Mutating a minibinder against a bacterial MscS domain

The starting design was a 92-residue minibinder that lay along an exposed strand edge of its target, a bacterial mechanosensitive ion channel MscS C-terminal domain-containing protein. All structures and outcomes described here were computed, and none was measured in an experiment.

Target sequence: MPNGEIKVASNLSKFFARVNLNIGIAYNSDLEKVIRVVNKVGNQLAEDKNWKEMIIKPLQFLRVDDFGDSAIIIKILGETKPIKQWDVAGEFRKRLKIAFDKNGIEIPFPQRVIHQAE

Starting binder sequence: HSLFNMELVLVIDVNGKEFSIEFPPDVSPELVERVIELLAIALEQYRKTKDPEEALELMKELADKDLEDYLKRIEEVLEEIIEFEEKEEEEQ

Modelled complex:
Amino acid sequence: MPNGEIKVASNLSKFFARVNLNIGIAYNSDLEKVIRVVNKVGNQLAEDKNWKEMIIKPLQFLRVDDFGDSAIIIKILGETKPIKQWDVAGEFRKRLKIAFDKNGIEIPFPQRVIHQAE
Amino acid sequence: HSLFNMELVLVIDVNGKEFSIEFPPDVSPELVERVIELLAIALEQYRKTKDPEEALELMKELADKDLEDYLKRIEEVLEEIIEFEEKEEEEQ
């Protein structure tokens, strides 16, 4: 039985999943372009007839969260019906990767630290 | 090192106040569904009887072995919600 069809219907309570995605992008990335692409993908997914009923708040850029070893880490936030977050996040990642490639936004390779004992 | 990480937070919104439970990334969807059902059942019992201790005990009786690692947090969230609802009723 699909979990998203189980609902506690009450004016007093509502269940949802909050989705936090951390994504690495190359240090030389154009952040304003990244924000536009992320938000466009999130909005388009939320308007897609096959997905919109699972999405409560579109996945949108929230902030630069950190400067990692090999990447700028950005945080993307959204809300879905309970149990739907895995399917929604998966489709969002797929669409985002395609959009990043189309717009020249690089997801860098992780730096290897294990072989450098200094 | 994954450059695509997701953190799951189940949120319960009661009259605009949010309560939440965090799950590790590898939690099964079925386990999260059972948490939702358990909380929903316990809250409905509390709303019917206005007995916080009975609702908590019902929740504990219905929790299965797979929920053991989360039961303390689920109990805390149930208690927080009940306390919030009691305060709202006093203000009316």

The binder's first strand paired with the target's through backbone hydrogen bonds, which ran from target Lys14 to Gly24. Binder side chains from this strand and the first helix covered target Phe15, Pro82, Ile83 and Trp86, while binder Phe4 rested against target Ile23, Arg93 and Ile107. Each trial mutated the best design so far, called the parent sequence.

The first trial made E7D. Binder Glu7, in the first strand, formed a backbone hydrogen bond with target Asn20. The mutation was predicted to be neutral for binding. Asp7 kept the bond, which does not involve the side chain, and the parent sequence was retained.

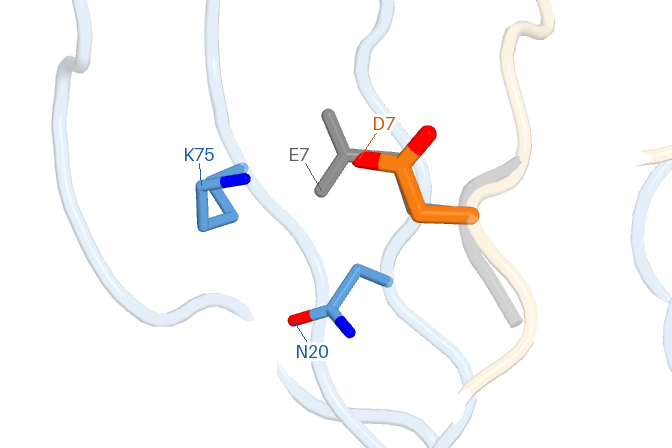
E7D near target Asn20 and Lys75, with the old side chain gray, the new one orange and target residues blue. Only one of the repeated predictions is pictured each time, with dashes for its possible hydrogen bonds; some don't hold up in repeat predictions, and the text doesn't count them.

Trial 2 combined L3Y and E91A. Binder Leu3, in the opening loop, bonded to the backbone of target Gly24 and touched Gly24 and Pro108; Glu91, in the third helix, had no lasting contact. The modelled interaction was essentially unaffected. Tyr3 also reached target Ala71, Ile73 and Pro110, Ala91 stayed clear, and binder Arg47 lost a hydrogen bond to target Ser13. The wider contact brought no evident advantage, and neither mutation was kept.

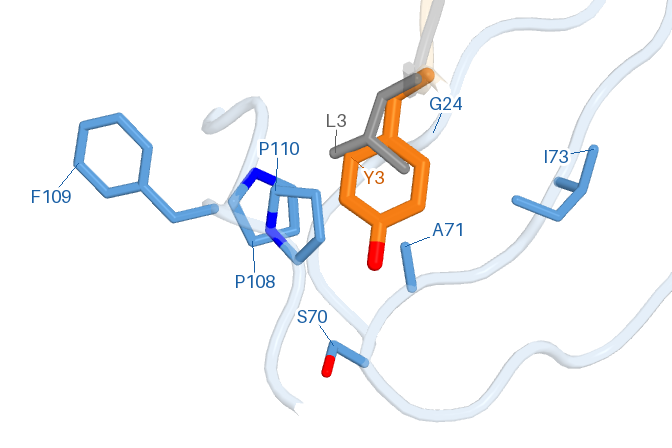
L3Y beside target Gly24, Ala71, Ile73, Pro108 and Pro110.

Trial 3 paired L3I, at the same loop position, with L10N, which replaced a first-strand leucine lying against target Phe15. This variant likely ranked below the parent sequence as a binder. It could not be placed reliably on the target. A polar amide is a poor partner for a phenyl ring, so Asn10 was a plausible cause, although Ile3 may have contributed.

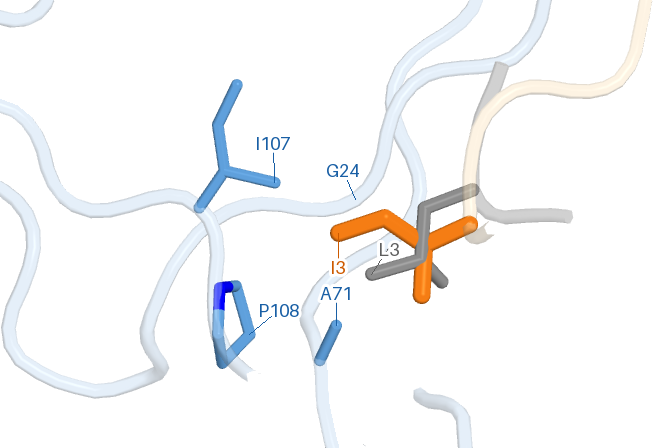
L3I near target Gly24, Ala71, Ile107 and Pro108.

Trial 4 made L10Y and I36V. Binder Leu10 and Ile36, the latter in the first helix, both touched target Phe15, and Ile36 also met Pro82. The pair was predicted to be detrimental to binding, and no dependable arrangement emerged. Enlarging one side chain while shortening the other may have spoiled their shared fit around the ring.

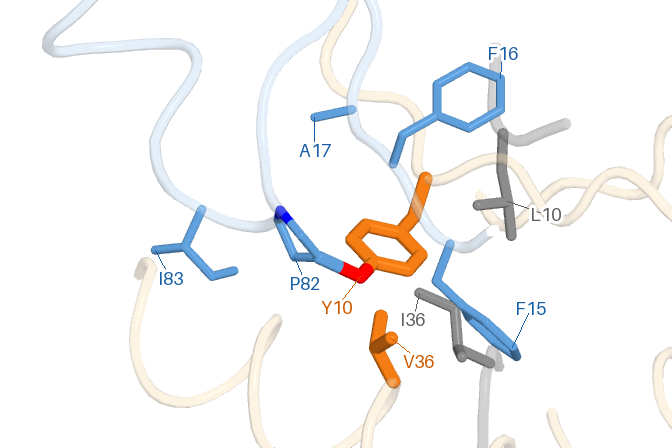
L10Y and I36V around target Phe15, Pro82 and Ile83.

In trial 5, E33D shortened a first-helix side chain that leaned on target Ile83. The predicted interaction suffered, and the binder's position became uncertain. Aspartate holds its charge closer to the backbone and favors helices less than glutamate does, either of which might have mattered beside this nonpolar residue.

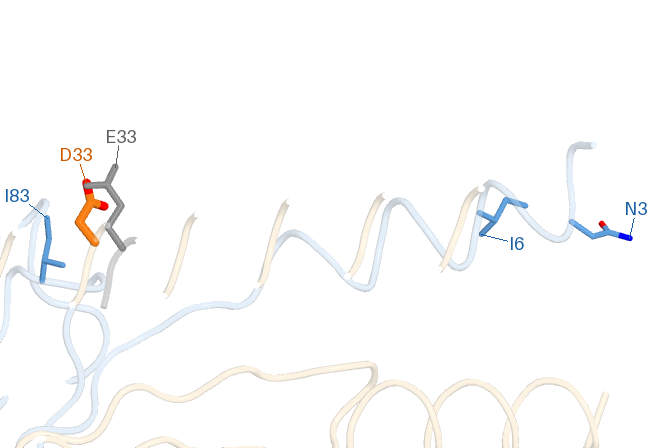
E33D with target Asn3, Ile6 and Ile83.

Trial 6 introduced I12F and D13V late in the first strand, where binder Ile12 touched target Phe15 and Asp13 bonded to the backbone of target Lys14. The variant likely ranked below the parent sequence and had no well-defined placement. Valine can make the same backbone bond, so crowding by Phe12 was one possible reason, but the mutations were not separated.

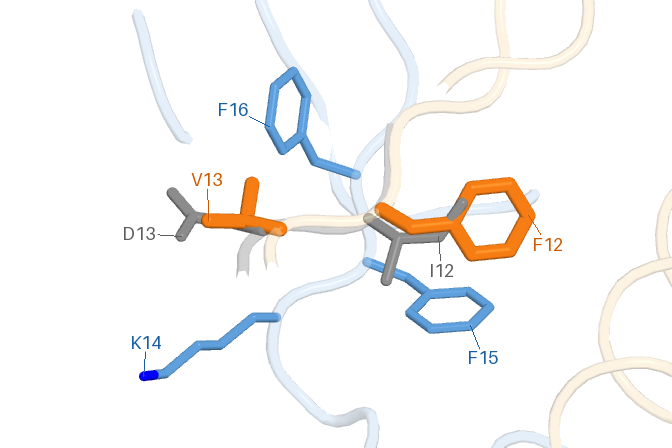
I12F and D13V opposite target Lys14, Phe15 and Phe16.

Trial 7 made E7P, at the residue paired with target Asn20. The mutation was predicted to be beneficial for binding. Proline lacks an amide hydrogen, and Pro7 made no steady contact. The binder shifted: its Leu10 gained target Pro82 and its Pro29 gained Ile83, while its Leu3 lost Pro108 and the Gly24 bond, and its Phe4 lost Ile23. This exchange did not clearly explain the improvement. The E7P variant became the parent sequence.

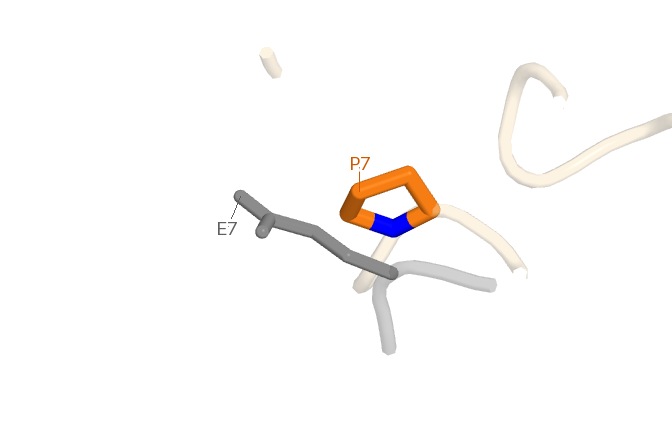
E7P, with the old binder laid onto the new pose.

Trial 8 combined L10F and D13S. Binder Leu10 now touched target Phe15 and Pro82, and Asp13 still paired with target Lys14. The computed interaction suffered badly, leaving no trustworthy model of the complex. With asparagine, tyrosine and phenylalanine all faring poorly, position 10 seemed to need leucine's size and nonpolar character, though each had come with a second mutation.

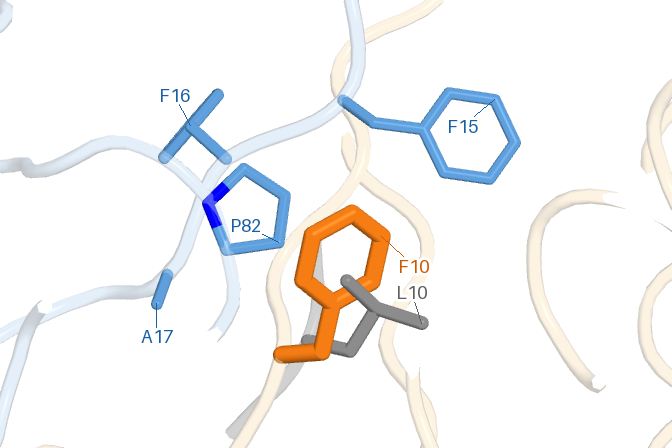
L10F near target Phe15, Ala17 and Pro82, with the variant laid onto the earlier design's pose.

Trial 9 made E18R and E33Y. Binder Glu18, in the second strand, formed a salt bridge with target Arg18 and lay near the like-charged target Glu79; binder Glu33 touched target Ile83. The variant likely ranked below the parent sequence and found no convincing position. Reversing the charge would set arginine against arginine, although the bulky Tyr33 could also have been responsible.

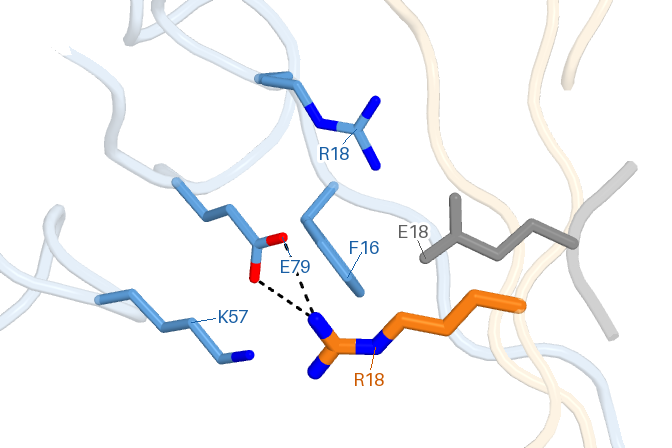
E18R among target Phe16, Arg18, Lys57 and Glu79.

Trial 10 again replaced the bridging glutamate through E18R, now with E37N at a first-helix position without regular target contact. The pair was predicted to be strongly detrimental, and the placement was again unreliable. The shared mutation pointed toward repulsion from target Arg18, while asparagine may also have weakened the helix.

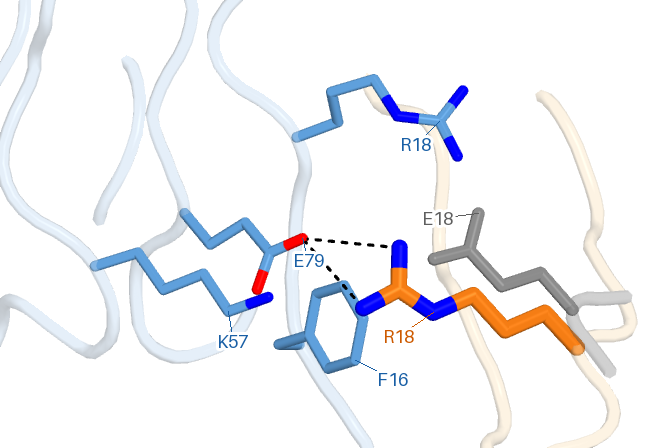
E18R facing target Arg18, with Phe16, Lys57 and Glu79 nearby.

Trial 11 removed two charges through E18S and E44Q. Besides the salt-bridging Glu18, this affected binder Glu44, which only grazed target Lys7 and Asn11 from the first helix. The modelled interaction suffered. Neither new residue held a contact, and gains elsewhere, a backbone hydrogen bond from binder Leu3 to target Arg93 and contact between binder Met6 and target Val19, did not compensate. The salt bridge was probably worth more than relief from target Glu79.

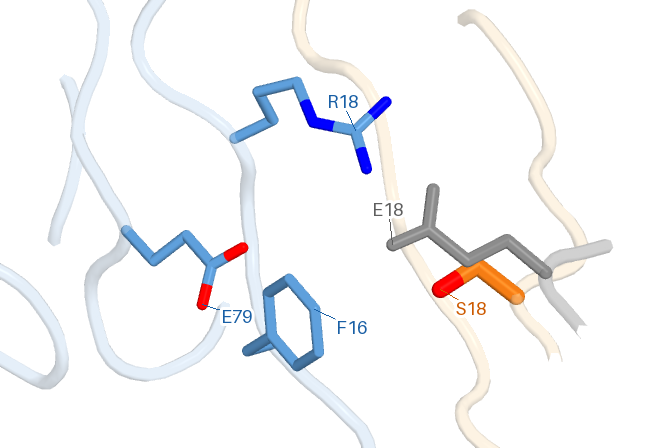
E18S near target Phe16, Arg18 and Glu79.

Trial 12 changed two loop residues through N15D and V27L. Binder Asn15 had no persistent contact, whereas Val27 rested on target Trp86. This variant likely ranked far below the parent sequence, with no reliable docking. The longer leucine might have fitted poorly against the indole ring, but an effect of Asp15 on its loop could not be excluded.

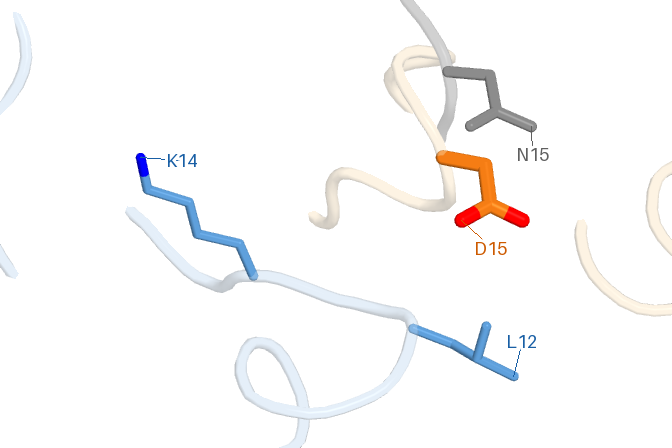
N15D near target Leu12 and Lys14.

Trial 13 made N15E at that noncontacting loop position and E33Q beside target Ile83. The pair was predicted to be neutral and was not kept. Neither new side chain touched the target consistently. Position 33 therefore seemed able to spare both its charge and its contact, suggesting that aspartate's shortness or poor helix preference had been the earlier problem.

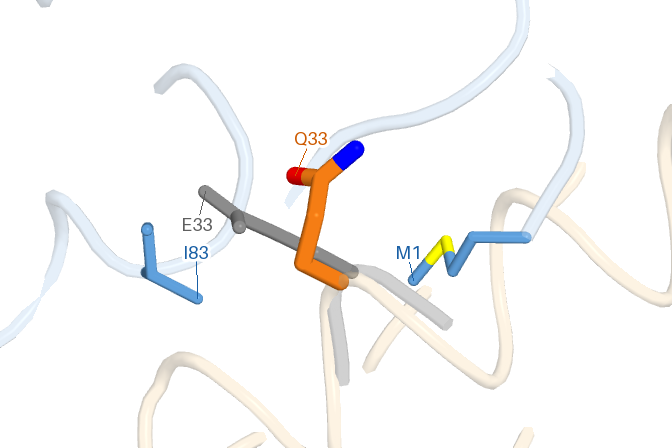
E33Q with target Met1 and Ile83.

In trial 14, L8F enlarged a first-strand residue that touched target Gln85 and Trp86. The predicted interaction suffered, and the binder's placement became doubtful. With proline next door, the strand may have been unable to position the larger ring.

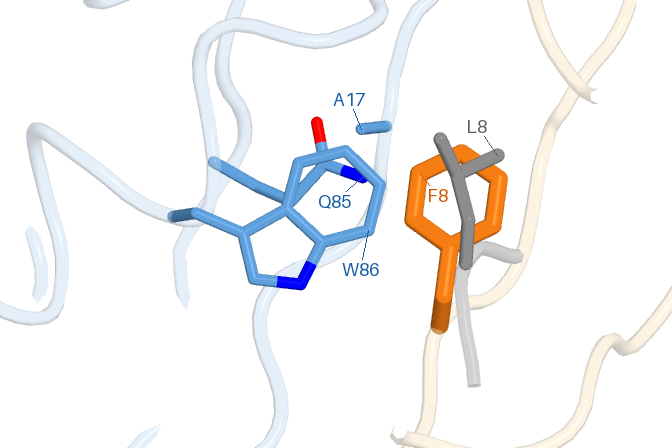
L8F beside target Ala17, Gln85 and Trp86.

Trial 15 made L39V, trimming a first-helix contact with target Phe15. The variant likely ranked alongside the parent sequence, which was retained. Val39 still reached the ring, so a smaller nonpolar side chain apparently sufficed.

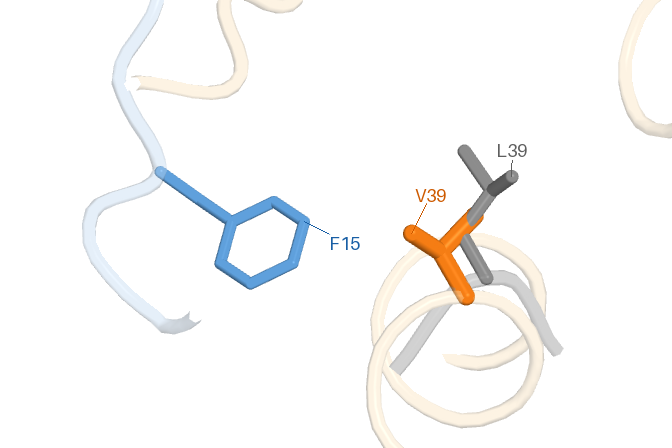
L39V against target Phe15.

Trial 16 combined P29W and I36L in the first helix. Binder Pro29 touched target Ile83, and Ile36 touched target Phe15 and Pro82. The mutations were predicted to be highly detrimental, and no credible complex was obtained. Tryptophan may have been too large, or leucine's different branching may have disturbed the packing.

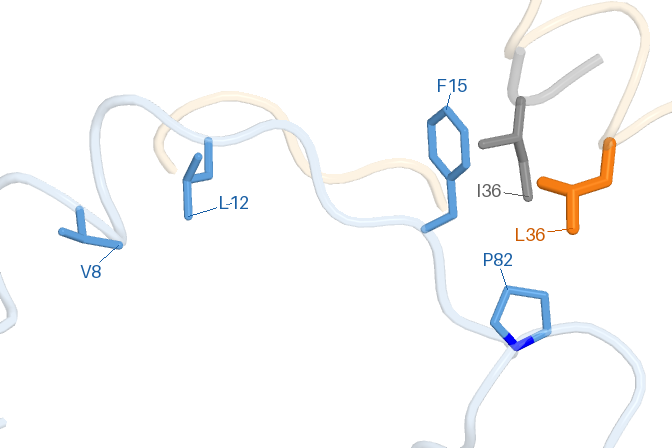
I36L among target Val8, Leu12, Phe15 and Pro82.

Trial 17 made D13E and A40S. Binder Asp13 paired with the backbone of target Lys14, while Ala40, in the first helix, no longer had a steady contact. The computed interaction benefited. Glu13 preserved the bond, Ser40 brushed target Phe15, and binder Met6 gained target Val19. Glutamate suits strands better than aspartate, which may have helped, but neither mutation could be credited alone. Both entered the parent sequence.

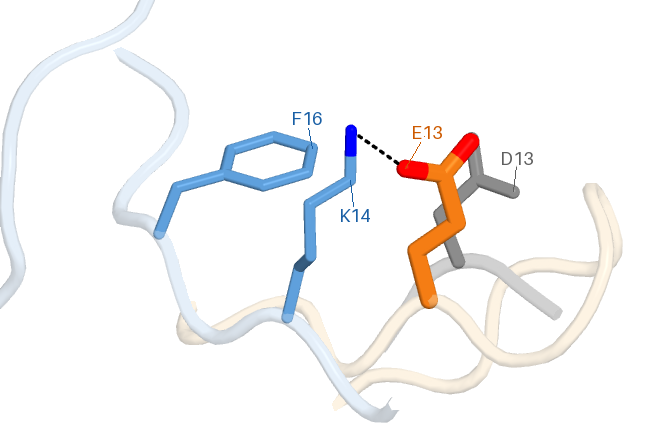
D13E opposite target Lys14 and Phe16.

Trial 18 combined P7S and L8F. Binder Pro7 had no steady contact, and Leu8 touched target Ile83, Gln85 and Trp86. The variant likely ranked far above the parent sequence as a binder, and replaced it. Ser7 restored the backbone bond to target Asn20, and Phe8 lay against Gln85 and Trp86. Binder Leu3 regained target Gly24 and Phe4 regained Ile23, while binder Val9 lost target Arg18, Leu10 lost Pro82, and Glu18 was no longer near target Glu79. Since L8F had fared poorly beside proline, the restored pairing probably allowed the ring to fit, although P7S was never tried alone.

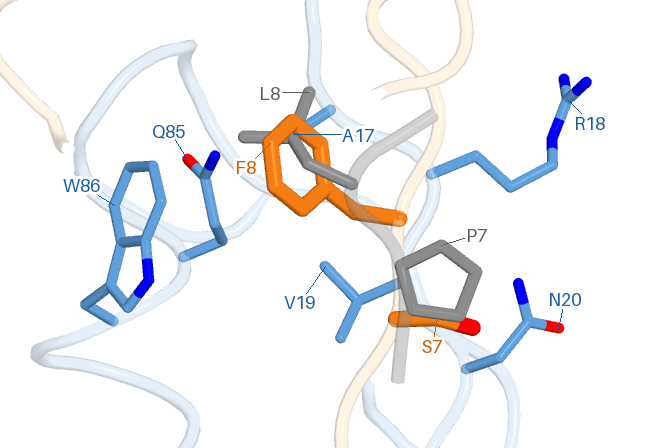
P7S and L8F near target Asn20, Gln85 and Trp86, with the old binder laid onto the new pose.

Trial 19 made L3Y alone. Binder Leu3 bonded to target Gly24 and touched Gly24, Pro108 and Pro110. The mutation was predicted to be neutral and was not kept. Tyr3 preserved the bond and spread across target Ile107 through Pro110, and binder Phe4 gained target Leu21. Once again, broader contact here offered no apparent benefit.

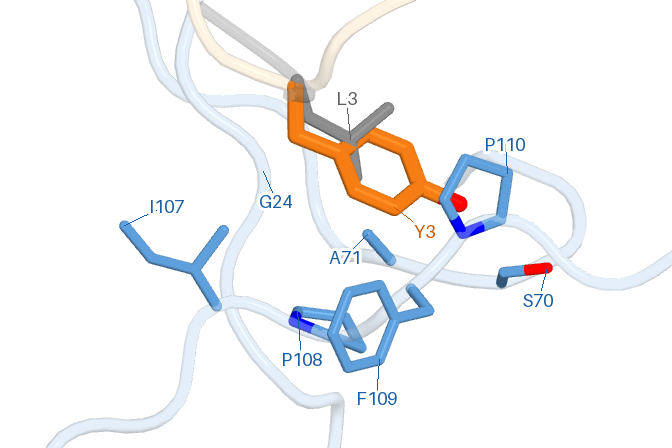
L3Y beside target Gly24, Ile107, Pro108, Phe109 and Pro110.

The best design was thus the product of trial 18, carrying E7S, L8F, D13E and A40S relative to the start. It was predicted to bind far better, with a confidently modelled interface.

Final binder sequence: HSLFNMSFVLVIEVNGKEFSIEFPPDVSPELVERVIELLSIALEQYRKTKDPEEALELMKELADKDLEDYLKRIEEVLEEIIEFEEKEEEEQ

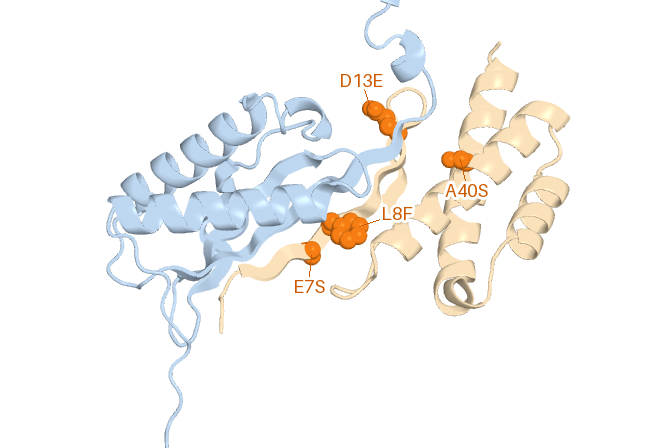
The final complex, with the target pale blue, the binder pale orange and side chains that differ from the start as orange spheres.

For this target, the predictions favored a binder strand paired along target Lys14 to Gly24, with serine at binder position 7 and phenylalanine at 8 against target Gln85 and Trp86. They favored aliphatic side chains around target Phe15, namely binder Leu10, Ile12, Ile36 and leucine or valine at 39, and compact residues at 27 and 29 near target Trp86. Glutamate was preferred at binder position 18, opposite target Arg18, and Glu13 with Ser40 helped as a pair. Binder position 3 accepted leucine or tyrosine, and position 33 glutamate or glutamine. The predictions argued against Asp33 and against Phe8 beside Pro7 and, less certainly because the mutations came in pairs, against aromatic residues at 10 or 12, larger ones at 27 or 29, and losing the negative charge at 18.